The target is an antitoxin of the HicB family, part of a type II toxin-antitoxin system from Alphaproteobacteria. Its site spans a few strands, a neighbouring helix and adjoining loops, with a mix of charged, polar and hydrophobic side chains.

Target sequence: MKRYRGFVPDIWWEEDDAAFHGRVSNVSDMIHFSAGSMTELQNAFEDSVDDYLEFCAEKGIEPKKPYSGRLALRLDPEVHAMADEAAKRTGRSLNQWIMDTVSEAASAENDRRRIRIRNR

Starting binder, an antibody Fv: VH: QVQLVQSGAEMKKPGSSVKVSCKASGGKKNTGEVDWVRQAPGQGLEWMGGIIPHLGTTKYAEKFQGRLTITADRATNTAYMELSSLRFEDTAIYYCARTEYRPMYPSGMHYWGQGTLVTVSS VL: DIVMTQSPLSLPVTPGEPASISCRSNQSVYDPRFGNLLNWYLQRPGQSPQVLIYFASKRYPGVPDRFSGSGSGTDFTLKISRVEAEDVGVYYCMQSLNRRYTFGPGTKVDIK

Backbone model:
Amino acid sequence: MKRYRGFVPDIWWEEDDAAFHGRVSNVSDMIHFSAGSMTELQNAFEDSVDDYLEFCAEKGIEPKKPYSGRLALRLDPEVHAMADEAAKRTGRSLNQWIMDTVSEAASAENDRRRIRIRNR
Amino acid sequence: QVQLVQSGAEMKKPGSSVKVSCKASGGKKNTGEVDWVRQAPGQGLEWMGGIIPHLGTTKYAEKFQGRLTITADRATNTAYMELSSLRFEDTAIYYCARTEYRPMYPSGMHYWGQGTLVTVSS
Amino acid sequence: DIVMTQSPLSLPVTPGEPASISCRSNQSVYDPRFGNLLNWYLQRPGQSPQVLIYFASKRYPGVPDRFSGSGSGTDFTLKISRVEAEDVGVYYCMQSLNRRYTFGPGTKVDIK
Repeated sequence: MKRYRGFVPDIWWEEDDAAFHGRVSNVSDMIHFSAGSMTELQNAFEDSVDDYLEFCAEKGIEPKKPYSGRLALRLDPEVHAMADEAAKRTGRSLNQWIMDTVSEAASAENDRRRIRIRNR
Repeated sequence: QVQLVQSGAEMKKPGSSVKVSCKASGGKKNTGEVDWVRQAPGQGLEWMGGIIPHLGTTKYAEKFQGRLTITADRATNTAYMELSSLRFEDTAIYYCARTEYRPMYPSGMHYWGQGTLVTVSS
Repeated sequence: DIVMTQSPLSLPVTPGEPASISCRSNQSVYDPRFGNLLNWYLQRPGQSPQVLIYFASKRYPGVPDRFSGSGSGTDFTLKISRVEAEDVGVYYCMQSLNRRYTFGPGTKVDIK
């Protein structure tokens, strides 16, 4: 699916509904959409983003800015070298290694906050 | 602004059926879920089932499986529930509720109808 | 099925005082995609229910700041920092996991 106004869709098939569902993955607010076909799903996604922005404007709420996925890093030279070496050992670019490492660390941090709840 | 208007009160005999309508008016594109919740006199709220109108998908609480049917007519923006084989204990106020897709499915039940009193008596 | 309980079932208050209502489920209502699927409703006497809180802690637009929700997993709390006369009624929690809804039994908040 195509991005819309900087928002990124994340979609799945929902067996109970025999339909596609989705959410916007790059904002903290929940923006959900669903449709019976992929063609309709793109329209549902774009409509949900427009409706979210209209809702925020109507209620005087500042909409959450979608994350671009781009940021600038400043690393200590020795950390930079260790990361580059680790990336090379695993056949990854530095950018890919950093992305994988940050993703794992962020997921682990979120799991620790929720682990007591989920394991019960 | 979404408003839900339900059909009027009904007096029914045991063993009969009742059909309650819930028409949405006003508001924007609402592709969320419509649910039916009942409240017996002096009792709490009880979810009965729901429908996602643009998908046609229904879910029913186990208690009502087999005698509850929920439908929707997208052309008129109206949902219906039909409860068959009525008993005295089905006497209740029946509410419809709609999800505003914001703040999000599946939080649910953001707008409520005025309720429909169904009285089952001989 | 997920069973919801509330405590207390009856809560007499004086206007201006705080109130706190507990809601507990017999299993977690956390969803990896959506978070804690716990909602709070107020039904004033003779009225339809109205939404107060969704996703455990988010106030629905237009709900006053004196209402706050907290908790996660199986234990949730609704707090009213200063009860007003218009806040009397029955408060219900509701879980929405898998779009199969269960209400708590309700907590009647009333003026002493």

H: and L: mark the binder's heavy and light chains, and residues without a prefix belong to the target. Numbering runs sequentially along each chain. All structures and outcomes here are computed predictions, plausible but never measured. Each candidate is built on the running best and compared with it, beginning with the starting binder.

What does H:Arg102→Phe do in CDR-H3?

Prediction: The candidate is a better predicted binder and becomes the running best. Arginine lay against Asp51, Tyr52 and Phe55, with a hydrogen bond to the Asp51 backbone. Phenylalanine gives up Asp51, keeps both aromatic neighbours and reaches Asp29 and Met30. This largely hydrophobic patch probably suits a ring better than a charge. Next door, H:Tyr101 gains contacts with His32 and Ser34.

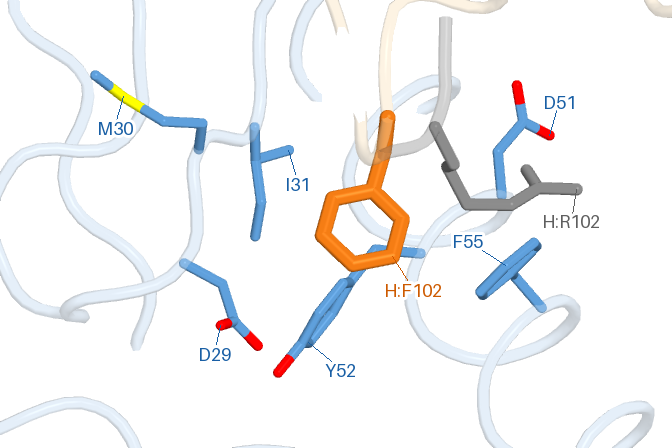
H:Arg102→Phe with Met30, Asp51, Tyr52 and Phe55, showing the old side chain in gray, the new one in orange and target residues in blue. Throughout, dashed lines are the polar contacts of just the one model drawn; the discussion ignores those that don't recur across predictions.

How does L:Arg33→Ile fare in CDR-L1?

Prediction: Predicted affinity is about the same, and the edit is not kept. Arginine rested on Trp12, whereas isoleucine only grazes Met30 and Arg113. L:Phe34 also leaves Trp12, so these contacts appear dispensable.

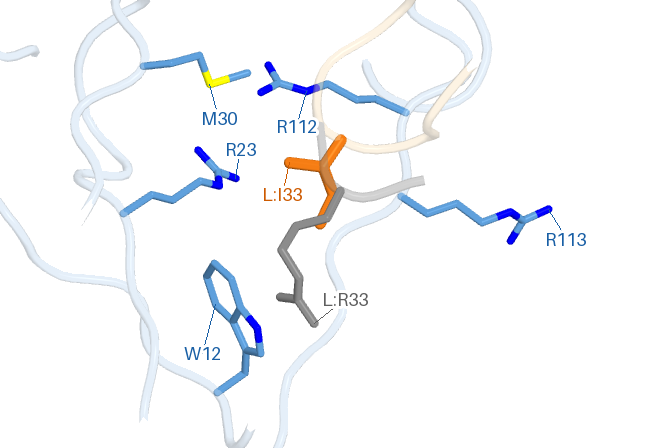
L:Arg33→Ile with Trp12, Met30 and Arg113.

What follows from H:Tyr105→Ile in CDR-H3?

Prediction: The edit is predicted to impair binding and is dropped. Both side chains sit against His32, so the contacts alone do not explain the loss. A flat ring may fit the histidine better than a branched aliphatic group.

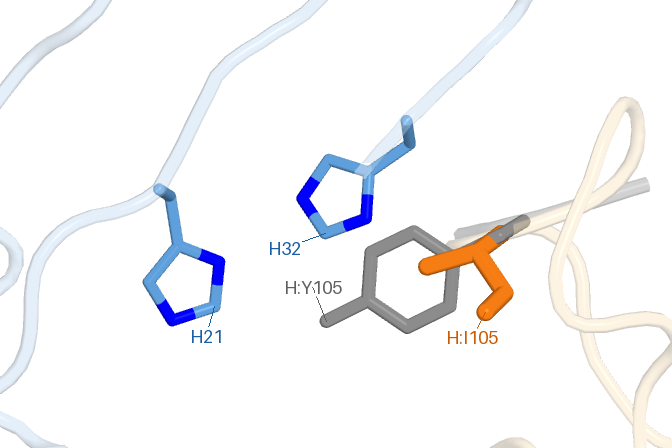
H:Tyr105→Ile with His21 and His32.

What is the effect of H:His54→Ser in CDR-H2?

Prediction: The candidate scores level with the running best, which stands. Histidine hydrogen-bonded to the side chain and backbone of Ser34, which the shorter serine hardly reaches. New CDR-H1 contacts, including a salt bridge from H:Lys29 to Asp50, may compensate.

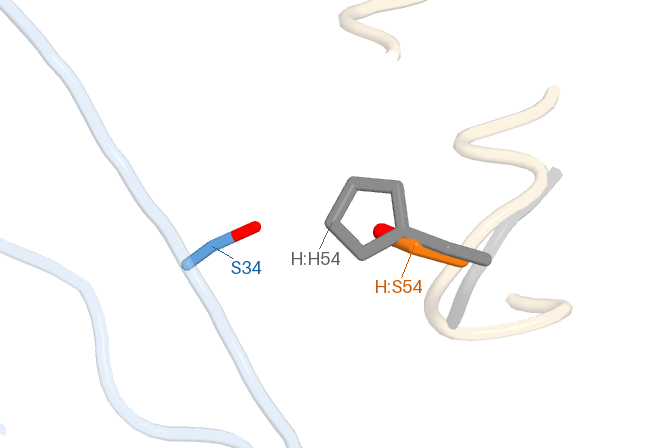
H:His54→Ser with Ser34.

How does H:Pro103→Ile + L:Tyr30→Trp + L:Arg33→Trp, in CDR-H3 and CDR-L1, compare?

Prediction: Little change in binding is expected, and none of the edits is kept. The binder shifts on the target. H:Ile103 meets Met30 where proline met Phe55, and L:Trp33 lies on Arg23 where arginine lay on Trp12. L:Trp30 finds no lasting partner, though tyrosine had only brushed Arg114. The added bulk seems mostly to trade contacts.

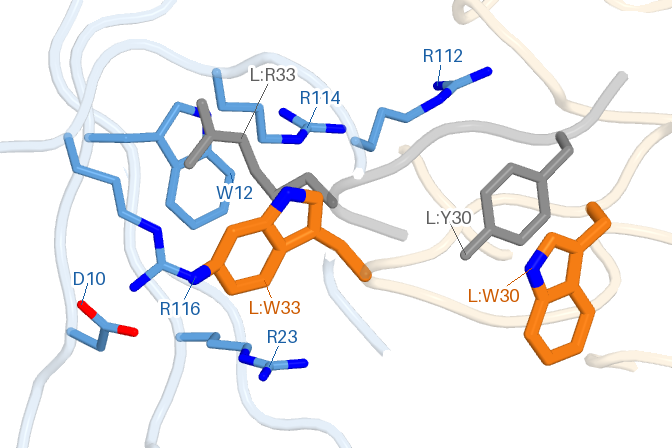
L:Arg33→Trp and L:Tyr30→Trp with Trp12, Arg23 and Arg114.

What happens with H:Phe102→Lys + H:Tyr105→Arg + L:Lys58→Phe, in CDR-H3 and CDR-L2?

Prediction: This is a far poorer predicted binder and is discarded. It cannot be placed reliably on the target, so its contacts are unknown. Flexible, positive side chains replace the rings that lay on the Tyr52 and Phe55 patch and on His32, while L:Lys58 had no stable contact to lose. Losing the rings is a plausible cause, but the edits cannot be separated.

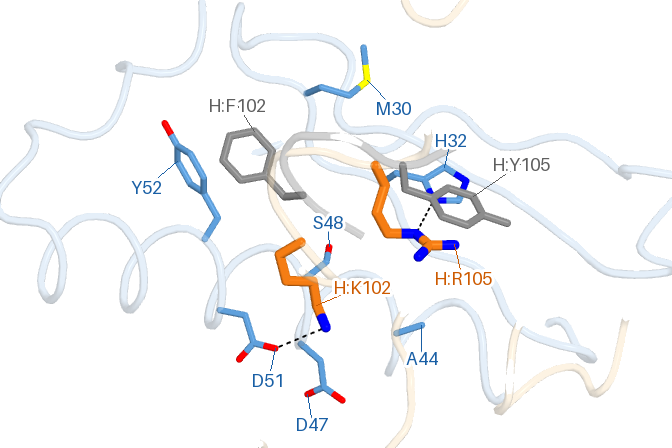
H:Phe102→Lys and H:Tyr105→Arg with Met30, His32, Asp51 and Tyr52.

What does L:Arg33→Ile + L:Phe34→Tyr do in CDR-L1?

Prediction: Predicted affinity is higher, and both edits enter the running best. L:Phe34 touched Trp12, Met30 and His32. Tyrosine, with its added hydroxyl, stays on Met30 and hydrogen-bonds to His32, while L:Ile33 lies on Arg23 instead of Trp12. In CDR-H1, H:Asn30 and H:Thr31 gain hydrogen bonds to Asp47 and Asp51. Isoleucine alone made little difference, so the gain probably comes from tyrosine or from the pairing.

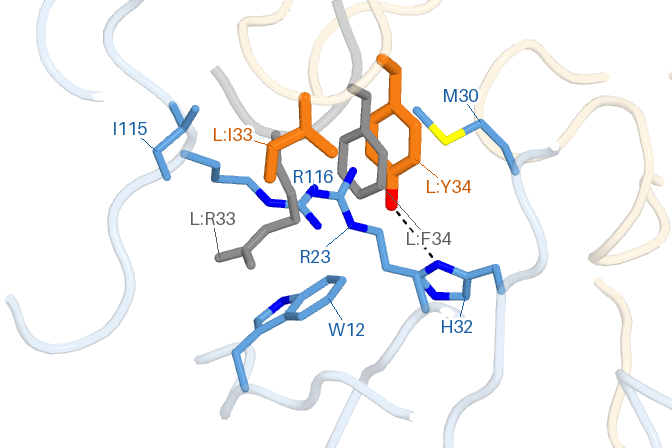
L:Phe34→Tyr and L:Arg33→Ile with Trp12, Arg23, Met30 and His32.

How does H:Lys28→Arg + H:Tyr101→Glu + H:Tyr105→Gly, in CDR-H1 and CDR-H3, fare?

Prediction: The candidate scores below the running best and is set aside. The binder moves, and the salt bridge from H:28 switches from Glu54 to Asp51. H:Tyr101 ran along His32, Phe33 and Ser34, with a backbone-to-backbone hydrogen bond to His32. Glutamate keeps only His32 as a partner. H:Gly105 has no side chain to lay on that histidine and just skims Met30. Reduced cover of this strand may contribute to the loss.

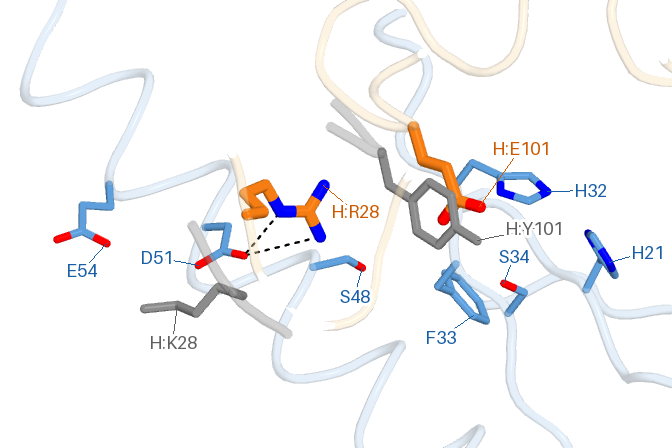
H:Tyr101→Glu and H:Lys28→Arg with His32, Ser34, Asp51 and Glu54.

What comes of H:Ile52→Val + H:Tyr101→Trp + H:Tyr105→Leu, in CDR-H2 and CDR-H3?

Prediction: The candidate is expected to be a much weaker binder and is not kept. No dependable binding arrangement emerges, so there are no new contacts to inspect. H:Ile52 made only glancing contact with Asp17, whereas both tyrosines sat on His32. Tryptophan may crowd that strand and leucine lacks a ring, but blame cannot be assigned to any one edit.

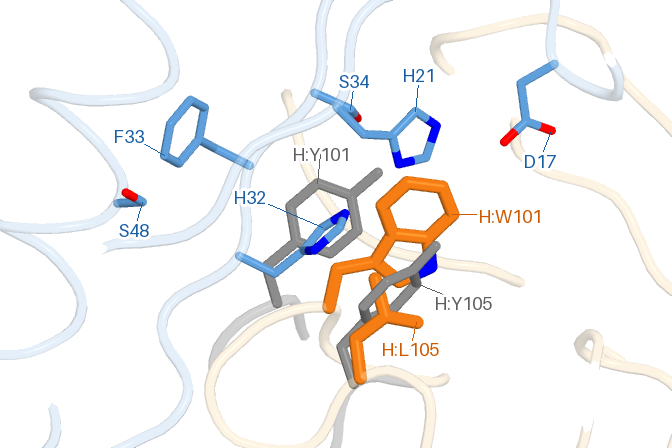
H:Tyr101→Trp and H:Tyr105→Leu with His21, His32, Phe33 and Ser34.

What is the effect of H:Tyr105→Gln in CDR-H3?

Prediction: Predicted affinity is far lower, and tyrosine stays. Glutamine fails to hold His32 or any other target residue, and the CDR-H1 hydrogen bonds to Asp47 and Asp51 disappear. Together with the isoleucine result, this suggests that the position needs tyrosine's broad aromatic face, which neither an aliphatic group nor a flexible amide supplies.

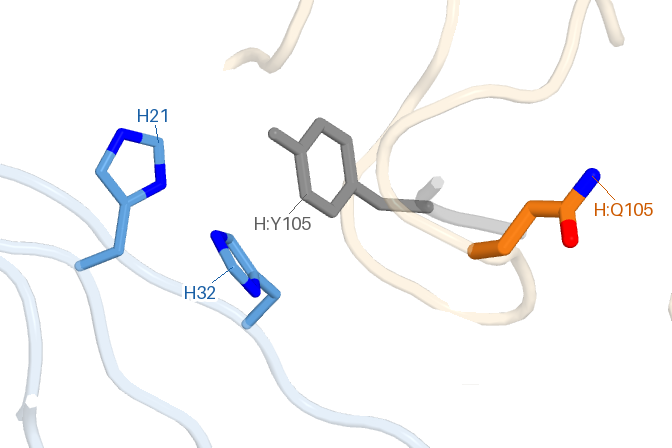
H:Tyr105→Gln with His21 and His32.

How does H:Thr31→Arg + H:Thr57→Lys, in CDR-H1 and CDR-H2, compare?

Prediction: The pair is predicted to impair binding and is dropped. H:Arg31 replaces threonine's hydrogen bond and packing at Asp51 with a salt bridge. H:Lys57 rests on Asp17 as threonine did, without forming an ion pair, and H:Leu55 loses Ser34. The contacts give no clear cause, but placing positive charges near acids evidently does not guarantee a gain.

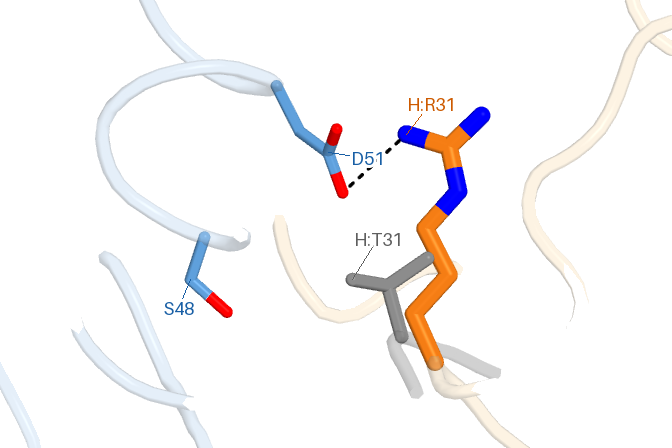
H:Thr31→Arg with Ser48 and Asp51.

What happens with H:Lys28→Asn + H:Phe102→Trp + L:Tyr30→Ile, in CDR-H1, CDR-H3 and CDR-L1?

Prediction: The result is a poorer predicted binder, so the running best stands. H:Asn28 trades the Glu54 salt bridge for hydrogen bonds to Asp51 and the Asp47 backbone, while H:Thr31 loses its own bond to Asp51. H:Trp102 keeps phenylalanine's partners and adds Met30 and Ile31. L:Ile30 loses tyrosine's faint touch on Arg113. The larger ring's wider reach does not rescue this combination, and the responsible edit is unclear.

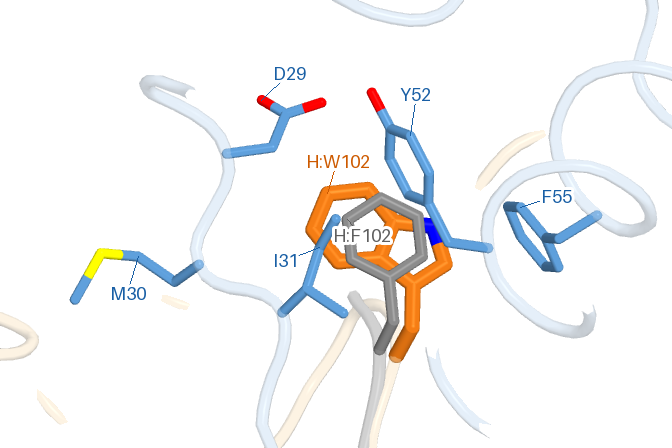
H:Phe102→Trp with Met30, Ile31, Tyr52 and Phe55.

What does H:His54→Ser + H:Thr57→His + H:Pro103→Leu do in CDR-H2 and CDR-H3?

Prediction: The candidate is expected to be a stronger binder, and all three edits join the running best. H:Ser54 gives up the hydrogen bonds to Ser34. H:His57 rests on Asp17 as threonine did and adds a hydrogen bond to its backbone. H:Leu103 sets a hydrophobic side chain against Met30, where proline touched Phe55. The binder also shifts, and CDR-H1 exchanges its hydrogen bonds to the helix for a salt bridge from H:Lys29 to Asp47. Serine alone was neutral in an earlier design, hinting that the other edits matter more, but neither is isolated.

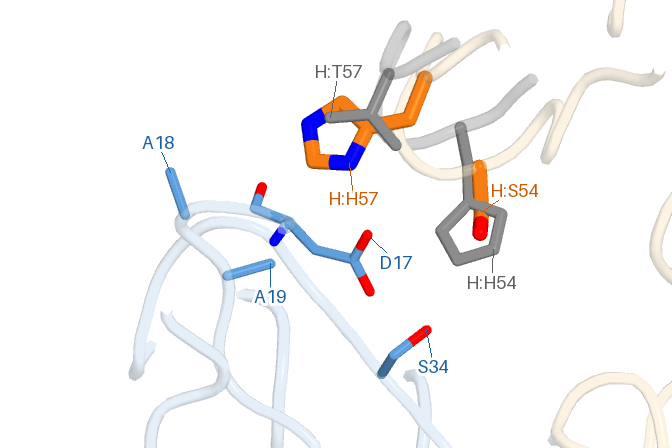
H:Thr57→His and H:His54→Ser with Asp17, Ala19 and Ser34.

What follows from L:Pro32→Phe + L:Pro61→Glu, in CDR-L1 and CDR-L2?

Prediction: The candidate scores far below the running best and is discarded. L:Phe32 lies on Arg112, where proline lay on Arg113. L:Glu61 keeps Lys59 and Ile61 as neighbours but loses Phe55 and makes no salt bridge to the lysine. L:Tyr60 also leaves Phe55, and H:His57 loses its hydrogen bond. A charge may suit this partly hydrophobic spot poorly, and removing either proline could loosen its loop.

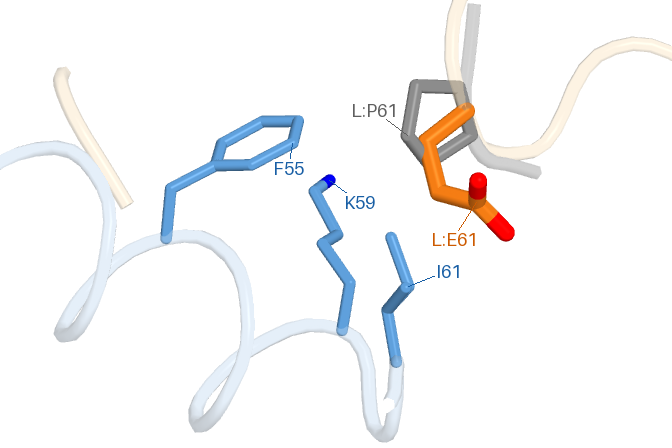
L:Pro61→Glu with Phe55, Lys59 and Ile61.

The best design overall carries H:His54→Ser + H:Thr57→His + H:Arg102→Phe + H:Pro103→Leu + L:Arg33→Ile + L:Phe34→Tyr. It is a far better predicted binder than the start, and its interface is modelled with confidence.

Final sequence: VH: QVQLVQSGAEMKKPGSSVKVSCKASGGKKNTGEVDWVRQAPGQGLEWMGGIIPSLGHTKYAEKFQGRLTITADRATNTAYMELSSLRFEDTAIYYCARTEYFLMYPSGMHYWGQGTLVTVSS VL: DIVMTQSPLSLPVTPGEPASISCRSNQSVYDPIYGNLLNWYLQRPGQSPQVLIYFASKRYPGVPDRFSGSGSGTDFTLKISRVEAEDVGVYYCMQSLNRRYTFGPGTKVDIK

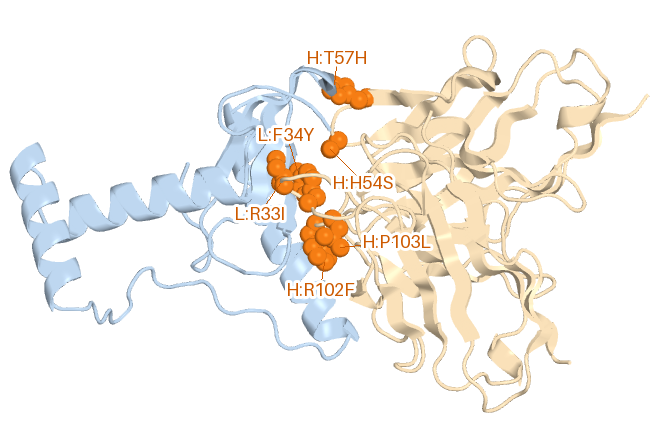
The whole final complex, with the target in pale blue, the binder in pale orange and side chains that differ from the start as orange spheres.

For this target, the predictions favor an aromatic centre. The clearest preferences are phenylalanine at H:102, against Ile31, Tyr52 and Phe55, and tyrosine at H:105, against His21 and His32. With less direct evidence, they favor tyrosine at H:101, now along Asp47, Ser48 and Asp51, and at L:34, against Trp12, Met30 and His32. Nonpolar packing surrounds this centre, with H:Leu103 and L:Phe55 on Met30, H:Leu55 near Ala19, and L:Pro61 on Phe55 and Ile61.

Polar contacts complete the modelled interface. H:His57 bonds to the Asp17 backbone, while H:Lys28, H:Lys29, L:Arg99 and L:Asp31 form salt bridges with Asp51, Asp47, Asp17 and Arg118, respectively. H:54 and L:33 appear tolerant of change. The predictions argue against a positive charge at H:102 or a nonaromatic side chain at H:105. They also disfavor replacing L:Pro32 and L:Pro61 together, and adding charge or bulk merely to make more contacts.